# Side-chain replacements in a minibinder against a cupin type-2 domain-containing protein

The target was a cupin type-2 domain-containing protein.

Target sequence: MAAAEPTYDRTDSNSRPLPTVQPLYHHKLVNCPGMSIIGVLVKFPPNGVSPPHRHGGASVSACLLQGTLHNKMNDDPMYTVQQGGTWLEKPGCHHKISANVSATEPATILATFVIETEKMEREGHAILVQVDEEYRDLVFPEPEGNML

Starting binder sequence: SRFAEGFSVFVFLYVRRDDDGYQPVSVDYYFEDDGSAAFRIIADRISRESLLAIMRRFSSRILSADVELVDRETGETRRFTYSRASDELREVR

Modelled complex:
Amino acid sequence: MAAAEPTYDRTDSNSRPLPTVQPLYHHKLVNCPGMSIIGVLVKFPPNGVSPPHRHGGASVSACLLQGTLHNKMNDDPMYTVQQGGTWLEKPGCHHKISANVSATEPATILATFVIETEKMEREGHAILVQVDEEYRDLVFPEPEGNML
Amino acid sequence: SRFAEGFSVFVFLYVRRDDDGYQPVSVDYYFEDDGSAAFRIIADRISRESLLAIMRRFSSRILSADVELVDRETGETRRFTYSRASDELREVR
């Protein structure tokens, strides 16, 4: 029997907490004029889950620094990422499931975005995680210490 | 500024527009130990009332704030102070 896909459920506010999101760096890419690379640390508490989202047209290269993650892009089958695993989200990717497998341990992603410098400066960090319309009233928790 | 130094966090907010749609609003911020805060907000033609509503979402966590509002279309910057005690925004400069 296949495991149920762990989607965000706003009707059960205590069962699956939202992750924290912390900007780490923004560097203009001199060998790719007009483009920037932005690092973001995404930290899931135990049982943590993100709502479905997109990344504002960025390419995203991600590394799971800690823990184990359920991951689903577009209509592809859900899969599990182990610590040290990596993945790419192409521009326009719909990240439908990003969920901590563990009820007891955190999971931490280093997400590295490549996006137009002008777009990033015009829109600010909010462009990097664009949640689906039905979730736009959510407020993500404030990070309390994003030390690696 | 401390925003450039990577000490800020951000939150996703969507604000109702006059046409009943929503606009995304980029809110970057950090808090100080003394209860003050700094905000950098990027939005498209946001009203003072809407800006105050955004500040009220944080009011339980801050005593005062310096707010830099950047117009998304023009890049022009307006600055405000927020006070929890008076629940007011006052434009500076």

All structures and binding outcomes here were predicted computationally, and none was measured.

## 1. Ala43Arg

Ala43Arg, in the binder's third strand, was predicted to destabilize the complex and was dropped. Alanine had made no consistent contact with the target, and the mutant could not be placed reliably, so the contacts did not explain the loss.

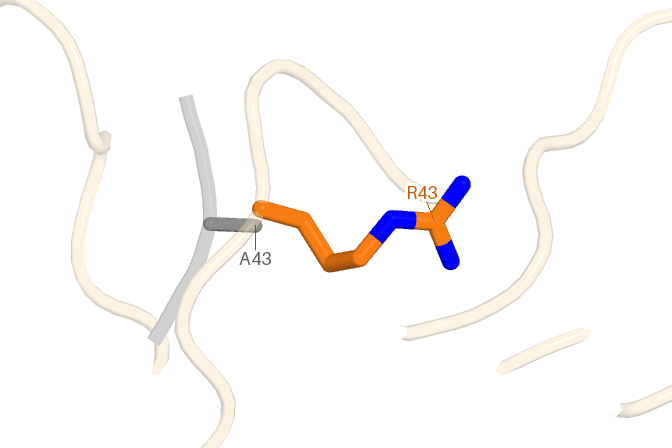
Ala43Arg, with the old side chain gray and the new one orange; target residues, otherwise blue, are too distant to appear. The close-ups each come from a single predicted structure, whose polar contacts are dashed; the discussion ignores those that don't recur across predictions.

## 2. Tyr14Trp

Tyr14Trp, in the first strand, gave a poorer predicted binder, and the parent stayed. Tyrosine had rested against target Val131 and Arg136, whereas tryptophan left the binding mode uncertain. The larger ring may have fitted this site badly.

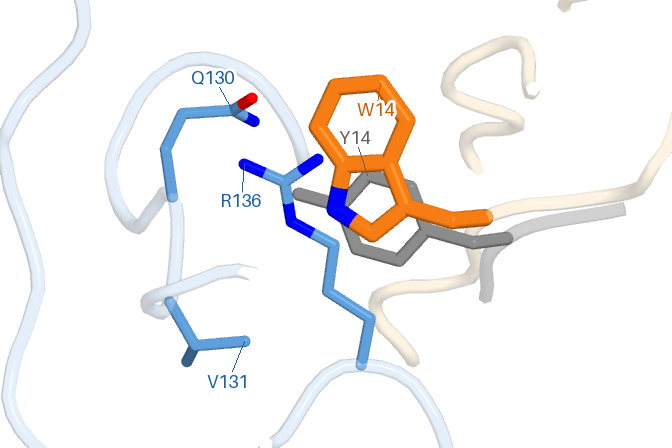
Tyr14Trp laid onto the parent's pose, with target Gln130, Val131 and Arg136.

## 3. Asp28Val

Predicted binding was reduced by Asp28Val in the second strand, so it was not kept. Aspartate had hydrogen-bonded to target His125. A valine side chain cannot form that bond, which may be why no convincing complex emerged.

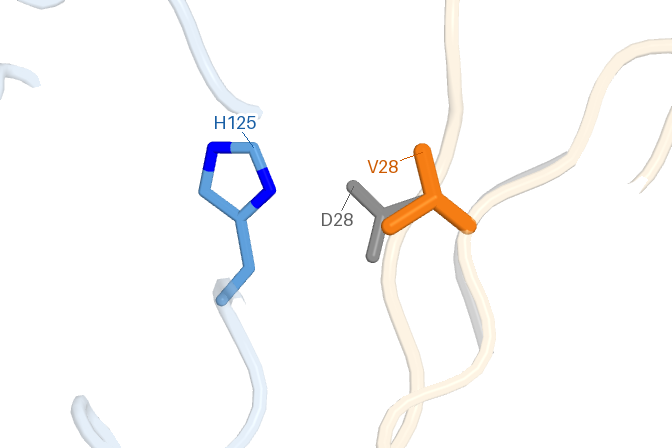
Asp28Val superimposed on the parent's pose, beside target His125.

## 4. Phe10Ile

Phe10Ile, in the first strand, was a predicted loss and was set aside. The phenyl ring had lain against target Pro23 and His125, while the mutant had no dependable placement. Isoleucine is also hydrophobic, so the reach and flat face of phenylalanine probably mattered against these target rings.

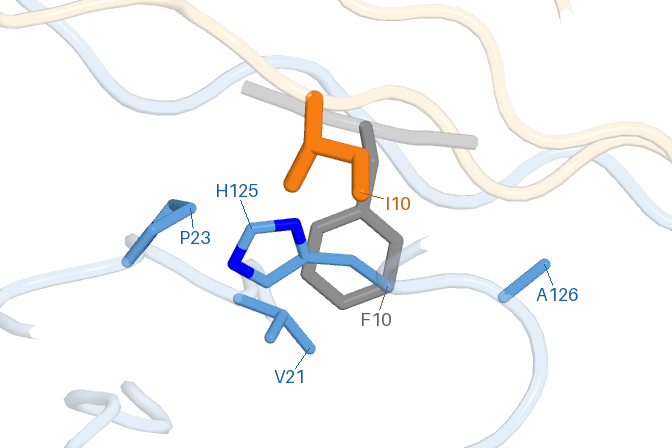
Phe10Ile with target Val21, Pro23, His125 and Ala126.

## 5. Phe12Pro

Phe12Pro was predicted to stabilize the complex, and this mutant became the parent. From the first strand, phenylalanine had touched target Ala126, Val129 and Phe140. Proline kept Phe140 and exchanged the others for target Val21, while binder Ser26 lost its hydrogen bonds to the target backbone at Glu123 and Ala126.

These contacts did not readily explain a gain. Proline lacks a backbone NH and often disrupts strands, but here its compact, nonpolar ring may have suited the available space.

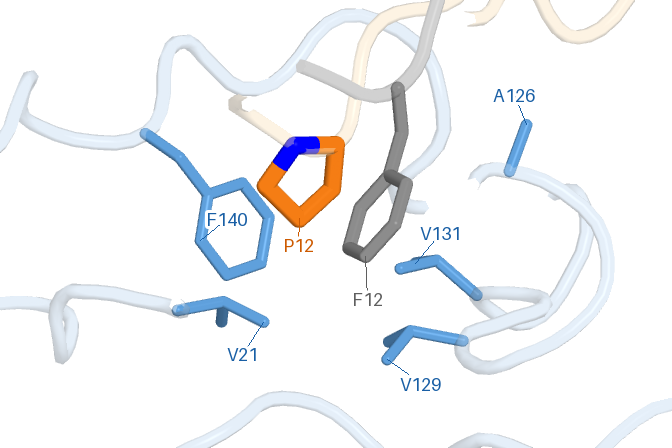
Phe12Pro among target Val21, Ala126, Val129, Val131 and Phe140.

## 6. Pro12Asp

Pro12Asp made a much poorer predicted binder, so proline stayed. Where proline had nestled against target Val21 and Phe140, aspartate gave no trustworthy arrangement of the chains. Burying a carboxylate among nonpolar side chains would be costly, a penalty that neither phenylalanine nor proline would have paid.

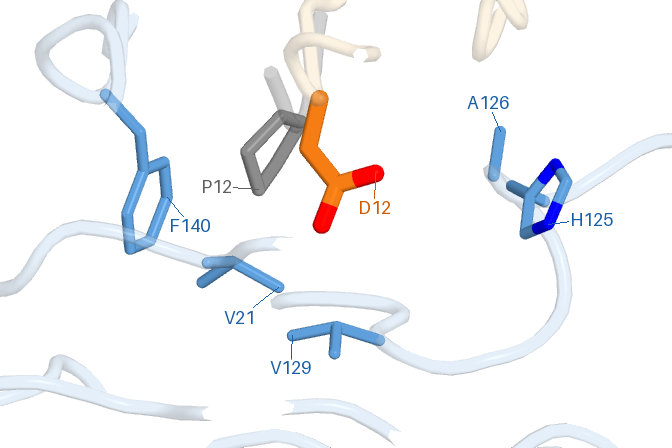
Pro12Asp with target Val21, His125, Ala126, Val129 and Phe140.

## 7. Asp28Tyr

Asp28Tyr improved predicted binding and was carried forward. Like aspartate, tyrosine hydrogen-bonded to target His125, but it also bonded to that residue's backbone and packed against it. Nearby, binder Ser26 regained its bonds to the target backbone at Glu123 and Ala126.

Together with the valine result, this suggested that position 28 benefited from a hydrogen-bonding group, and benefited more when an aromatic surface came with it.

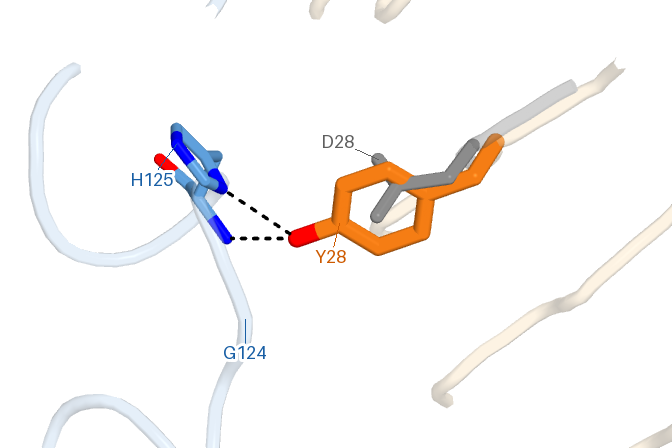
Asp28Tyr beside target Gly124 and His125.

## 8. Arg61Asn

Arg61Asn, in the binder's helix, reduced predicted binding and was discarded. Arginine had only grazed the target loop from Glu142 to Gly145. Asparagine made no lasting contact, and the binder sat differently on the target. The long, positive side chain may have helped orient the binder toward this acidic stretch, even with little direct contact.

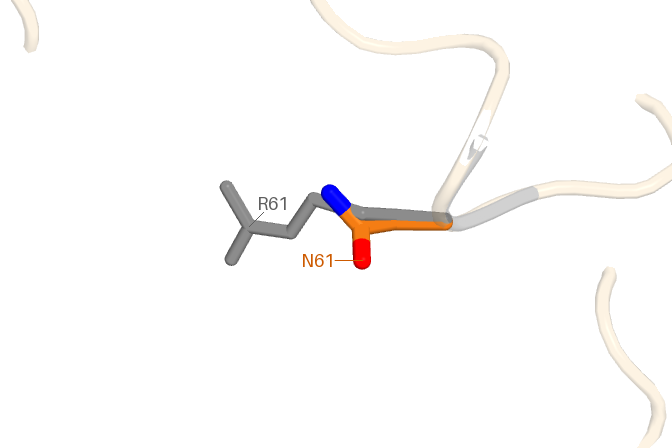
Arg61Asn with the parent laid onto the mutant's pose and no target residue near enough to draw.

## 9. Ser26His

Ser26His, in the second strand, brought a large predicted loss, and serine was retained. Serine had fitted against target Gly124 and hydrogen-bonded to the backbone of target Glu123, His125 and Ala126. With histidine, the complex could not be modelled with confidence. A small hydroxyl can approach a backbone closely, and an imidazole ring was probably too bulky to take its place.

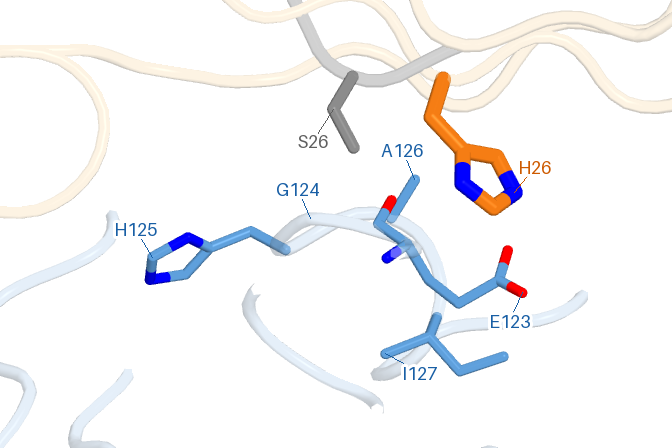
Ser26His with target residues Glu123 through Ile127.

## 10. Ile42Tyr

Ile42Tyr, in the third strand, was predicted to destabilize the complex and was not adopted. Isoleucine had leaned on target Glu123, whereas tyrosine merely brushed target Glu121, Arg122 and Glu123. Binder Tyr28 picked up a contact with target Gly124, but this apparently did not make up for the looser fit at position 42.

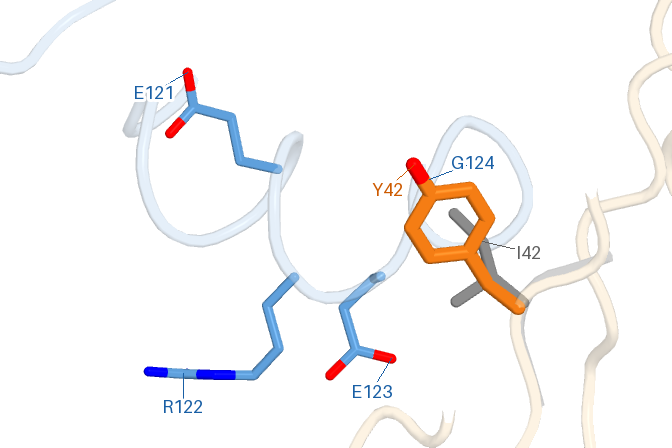
Ile42Tyr near target Glu121, Arg122, Glu123 and Gly124.

## 11. Val9Phe

Val9Phe, in the first strand, produced a better predicted binder and became the new parent. Valine had reached only target Pro143, while phenylalanine extended along the target loop over Pro143, Glu144, Gly145, Asn146 and Met147. Binder Tyr30 lost its contact with target Asn146, but the broader coverage from position 9 plausibly outweighed that.

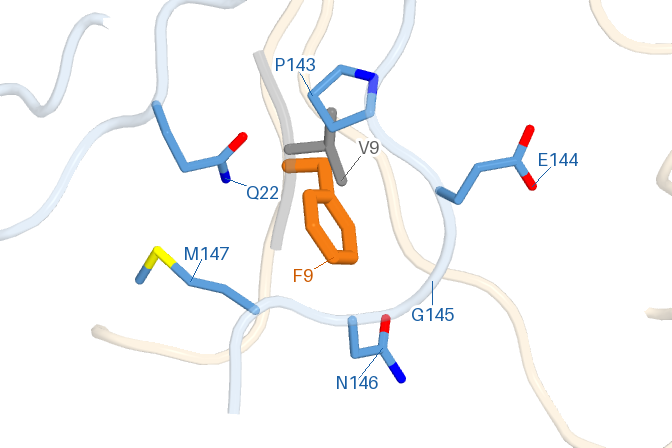
Val9Phe with target Gln22 and Pro143 through Met147.

## 12. Val11Ser

Predicted binding fell with Val11Ser, also in the first strand, and the parent was kept. Valine had sat against target Phe140 and Glu142, while serine engaged no target residue consistently. Binder Tyr30 recovered its contact with target Asn146, yet the loss of valine's nonpolar surface likely mattered more.

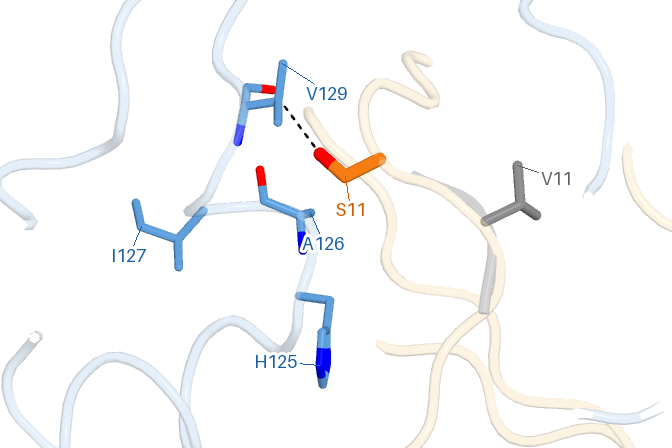
Val11Ser with the parent laid onto the mutant's pose, showing target His125, Ala126, Ile127 and Val129.

## 13. Tyr29Ser

Tyr29Ser, in the second strand, was a poorer predicted binder and went no further. Tyrosine had hydrogen-bonded to the backbone of target Pro143. Serine made no persistent contact, presumably because its hydroxyl could not reach as far. Binder Ser8 also lost its backbone hydrogen bond to target Gln22, and binder Phe9 lost touch with target Asn146 and Met147.

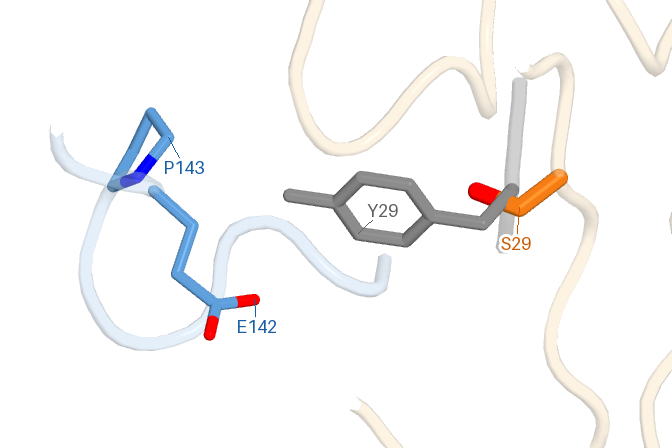
Tyr29Ser beside target Glu142 and Pro143.

## 14. Arg61Val

Arg61Val was predicted to destabilize the complex greatly, so arginine stayed. In this parent, arginine had hydrogen-bonded to the backbone of target Pro143 and lain against target Glu144. The valine mutant found no reliable binding position. Valine and asparagine both lack arginine's reach and charge, a likely shared cause of their losses, although they were tried in different parents.

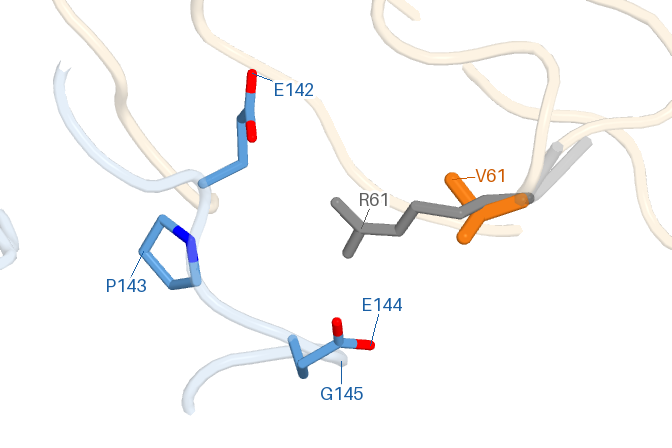
Arg61Val laid onto the parent's pose, with target Glu142 through Gly145.

## 15. Phe9Leu

Phe9Leu was a predicted gain and was carried forward. Leucine kept the contacts from target Pro143 through Asn146 and gave up Met147. Binder Phe31 now touched target Glu144, and binder Arg61 traded its bond to the backbone of target Pro143 for a salt bridge with target Glu142.

Leucine reaches farther than valine but is less bulky than phenylalanine, so it may have covered the loop while letting neighbouring side chains settle more favorably.

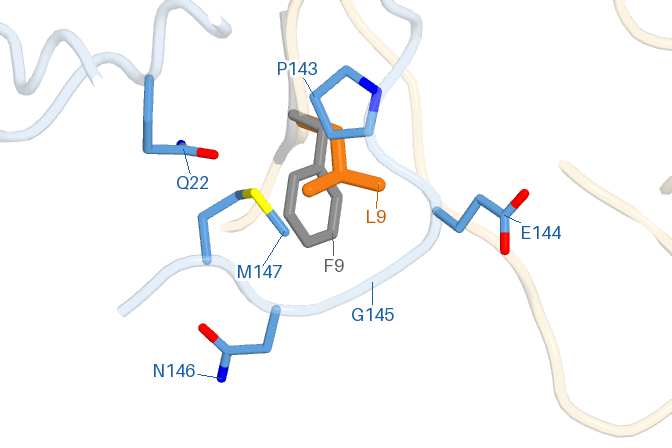
Phe9Leu with target Gln22 and Pro143 through Met147.

## 16. Ile42Lys

Ile42Lys sharply reduced predicted binding and was rejected. Isoleucine's packing against target Glu123 gave way to a hydrogen bond from lysine to the backbone of target Glu121. Binder Glu5 gained contacts with target Tyr25 and His26, as did binder Tyr30 with target Asn146.

The contacts did not account for so large a loss. Still, both tyrosine and lysine fared worse than isoleucine, suggesting that compact nonpolar packing suited this spot despite the nearby glutamates.

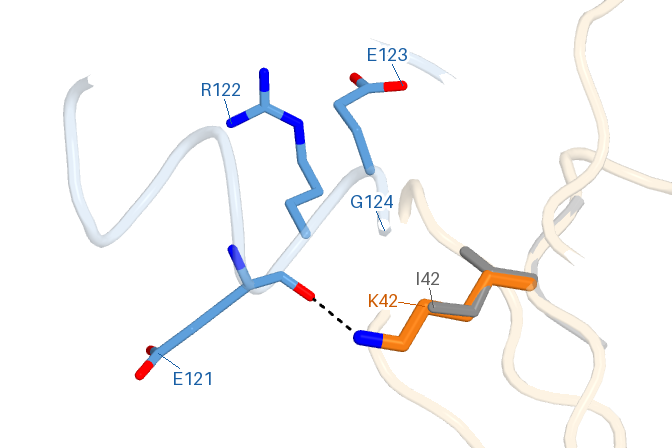
Ile42Lys near target Glu121, Arg122, Glu123 and Gly124.

## The best design and what the target favored

The best design was mutant 15, a far better predicted binder than the start, from which it differed by Val9Leu, Phe12Pro and Asp28Tyr.

Final binder sequence: SRFAEGFSLFVPLYVRRDDDGYQPVSVYYYFEDDGSAAFRIIADRISRESLLAIMRRFSSRILSADVELVDRETGETRRFTYSRASDELREVR

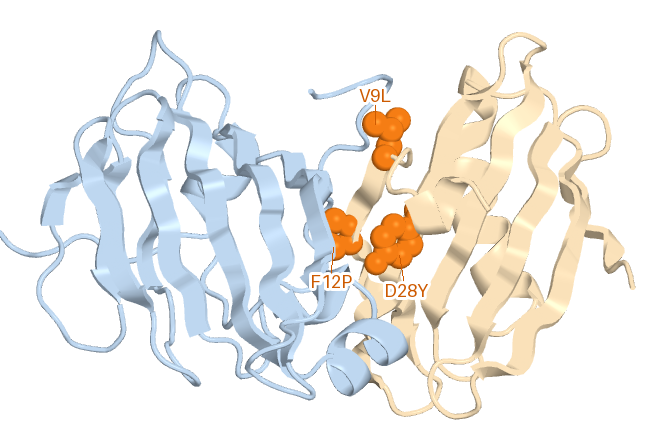
The whole final complex, with the target pale blue, the binder pale orange and the side chains that differ from the start as orange spheres.

Along the binder's first strand, the predictions favored nonpolar or aromatic side chains of particular shapes. These were leucine at position 9 against target Pro143 through Asn146, phenylalanine at 10 against target Val21, Pro23 and His125, valine at 11 and proline at 12 against target Phe140, and tyrosine at 14 beside target Val131 and Arg136.

Around target Glu123 through Ala126, they favored a small hydrogen-bonding serine at binder position 26, a tyrosine that both bonded and packed at 28, and a compact isoleucine at 42. At target Glu142 and Pro143, they preferred long side chains with polar tips, namely binder Tyr29 and Arg61. Binder Arg57 and Arg72 also formed modelled salt bridges, with target Glu142 and Glu123 respectively, but were never varied.

The binder changes to avoid, according to these predictions, were added bulk at 14, 26 or 42, charge at 12, 42 or 43, loss of the ring at 10, a small polar residue at 11, a purely nonpolar one at 28, and shorter side chains at 29 or 61.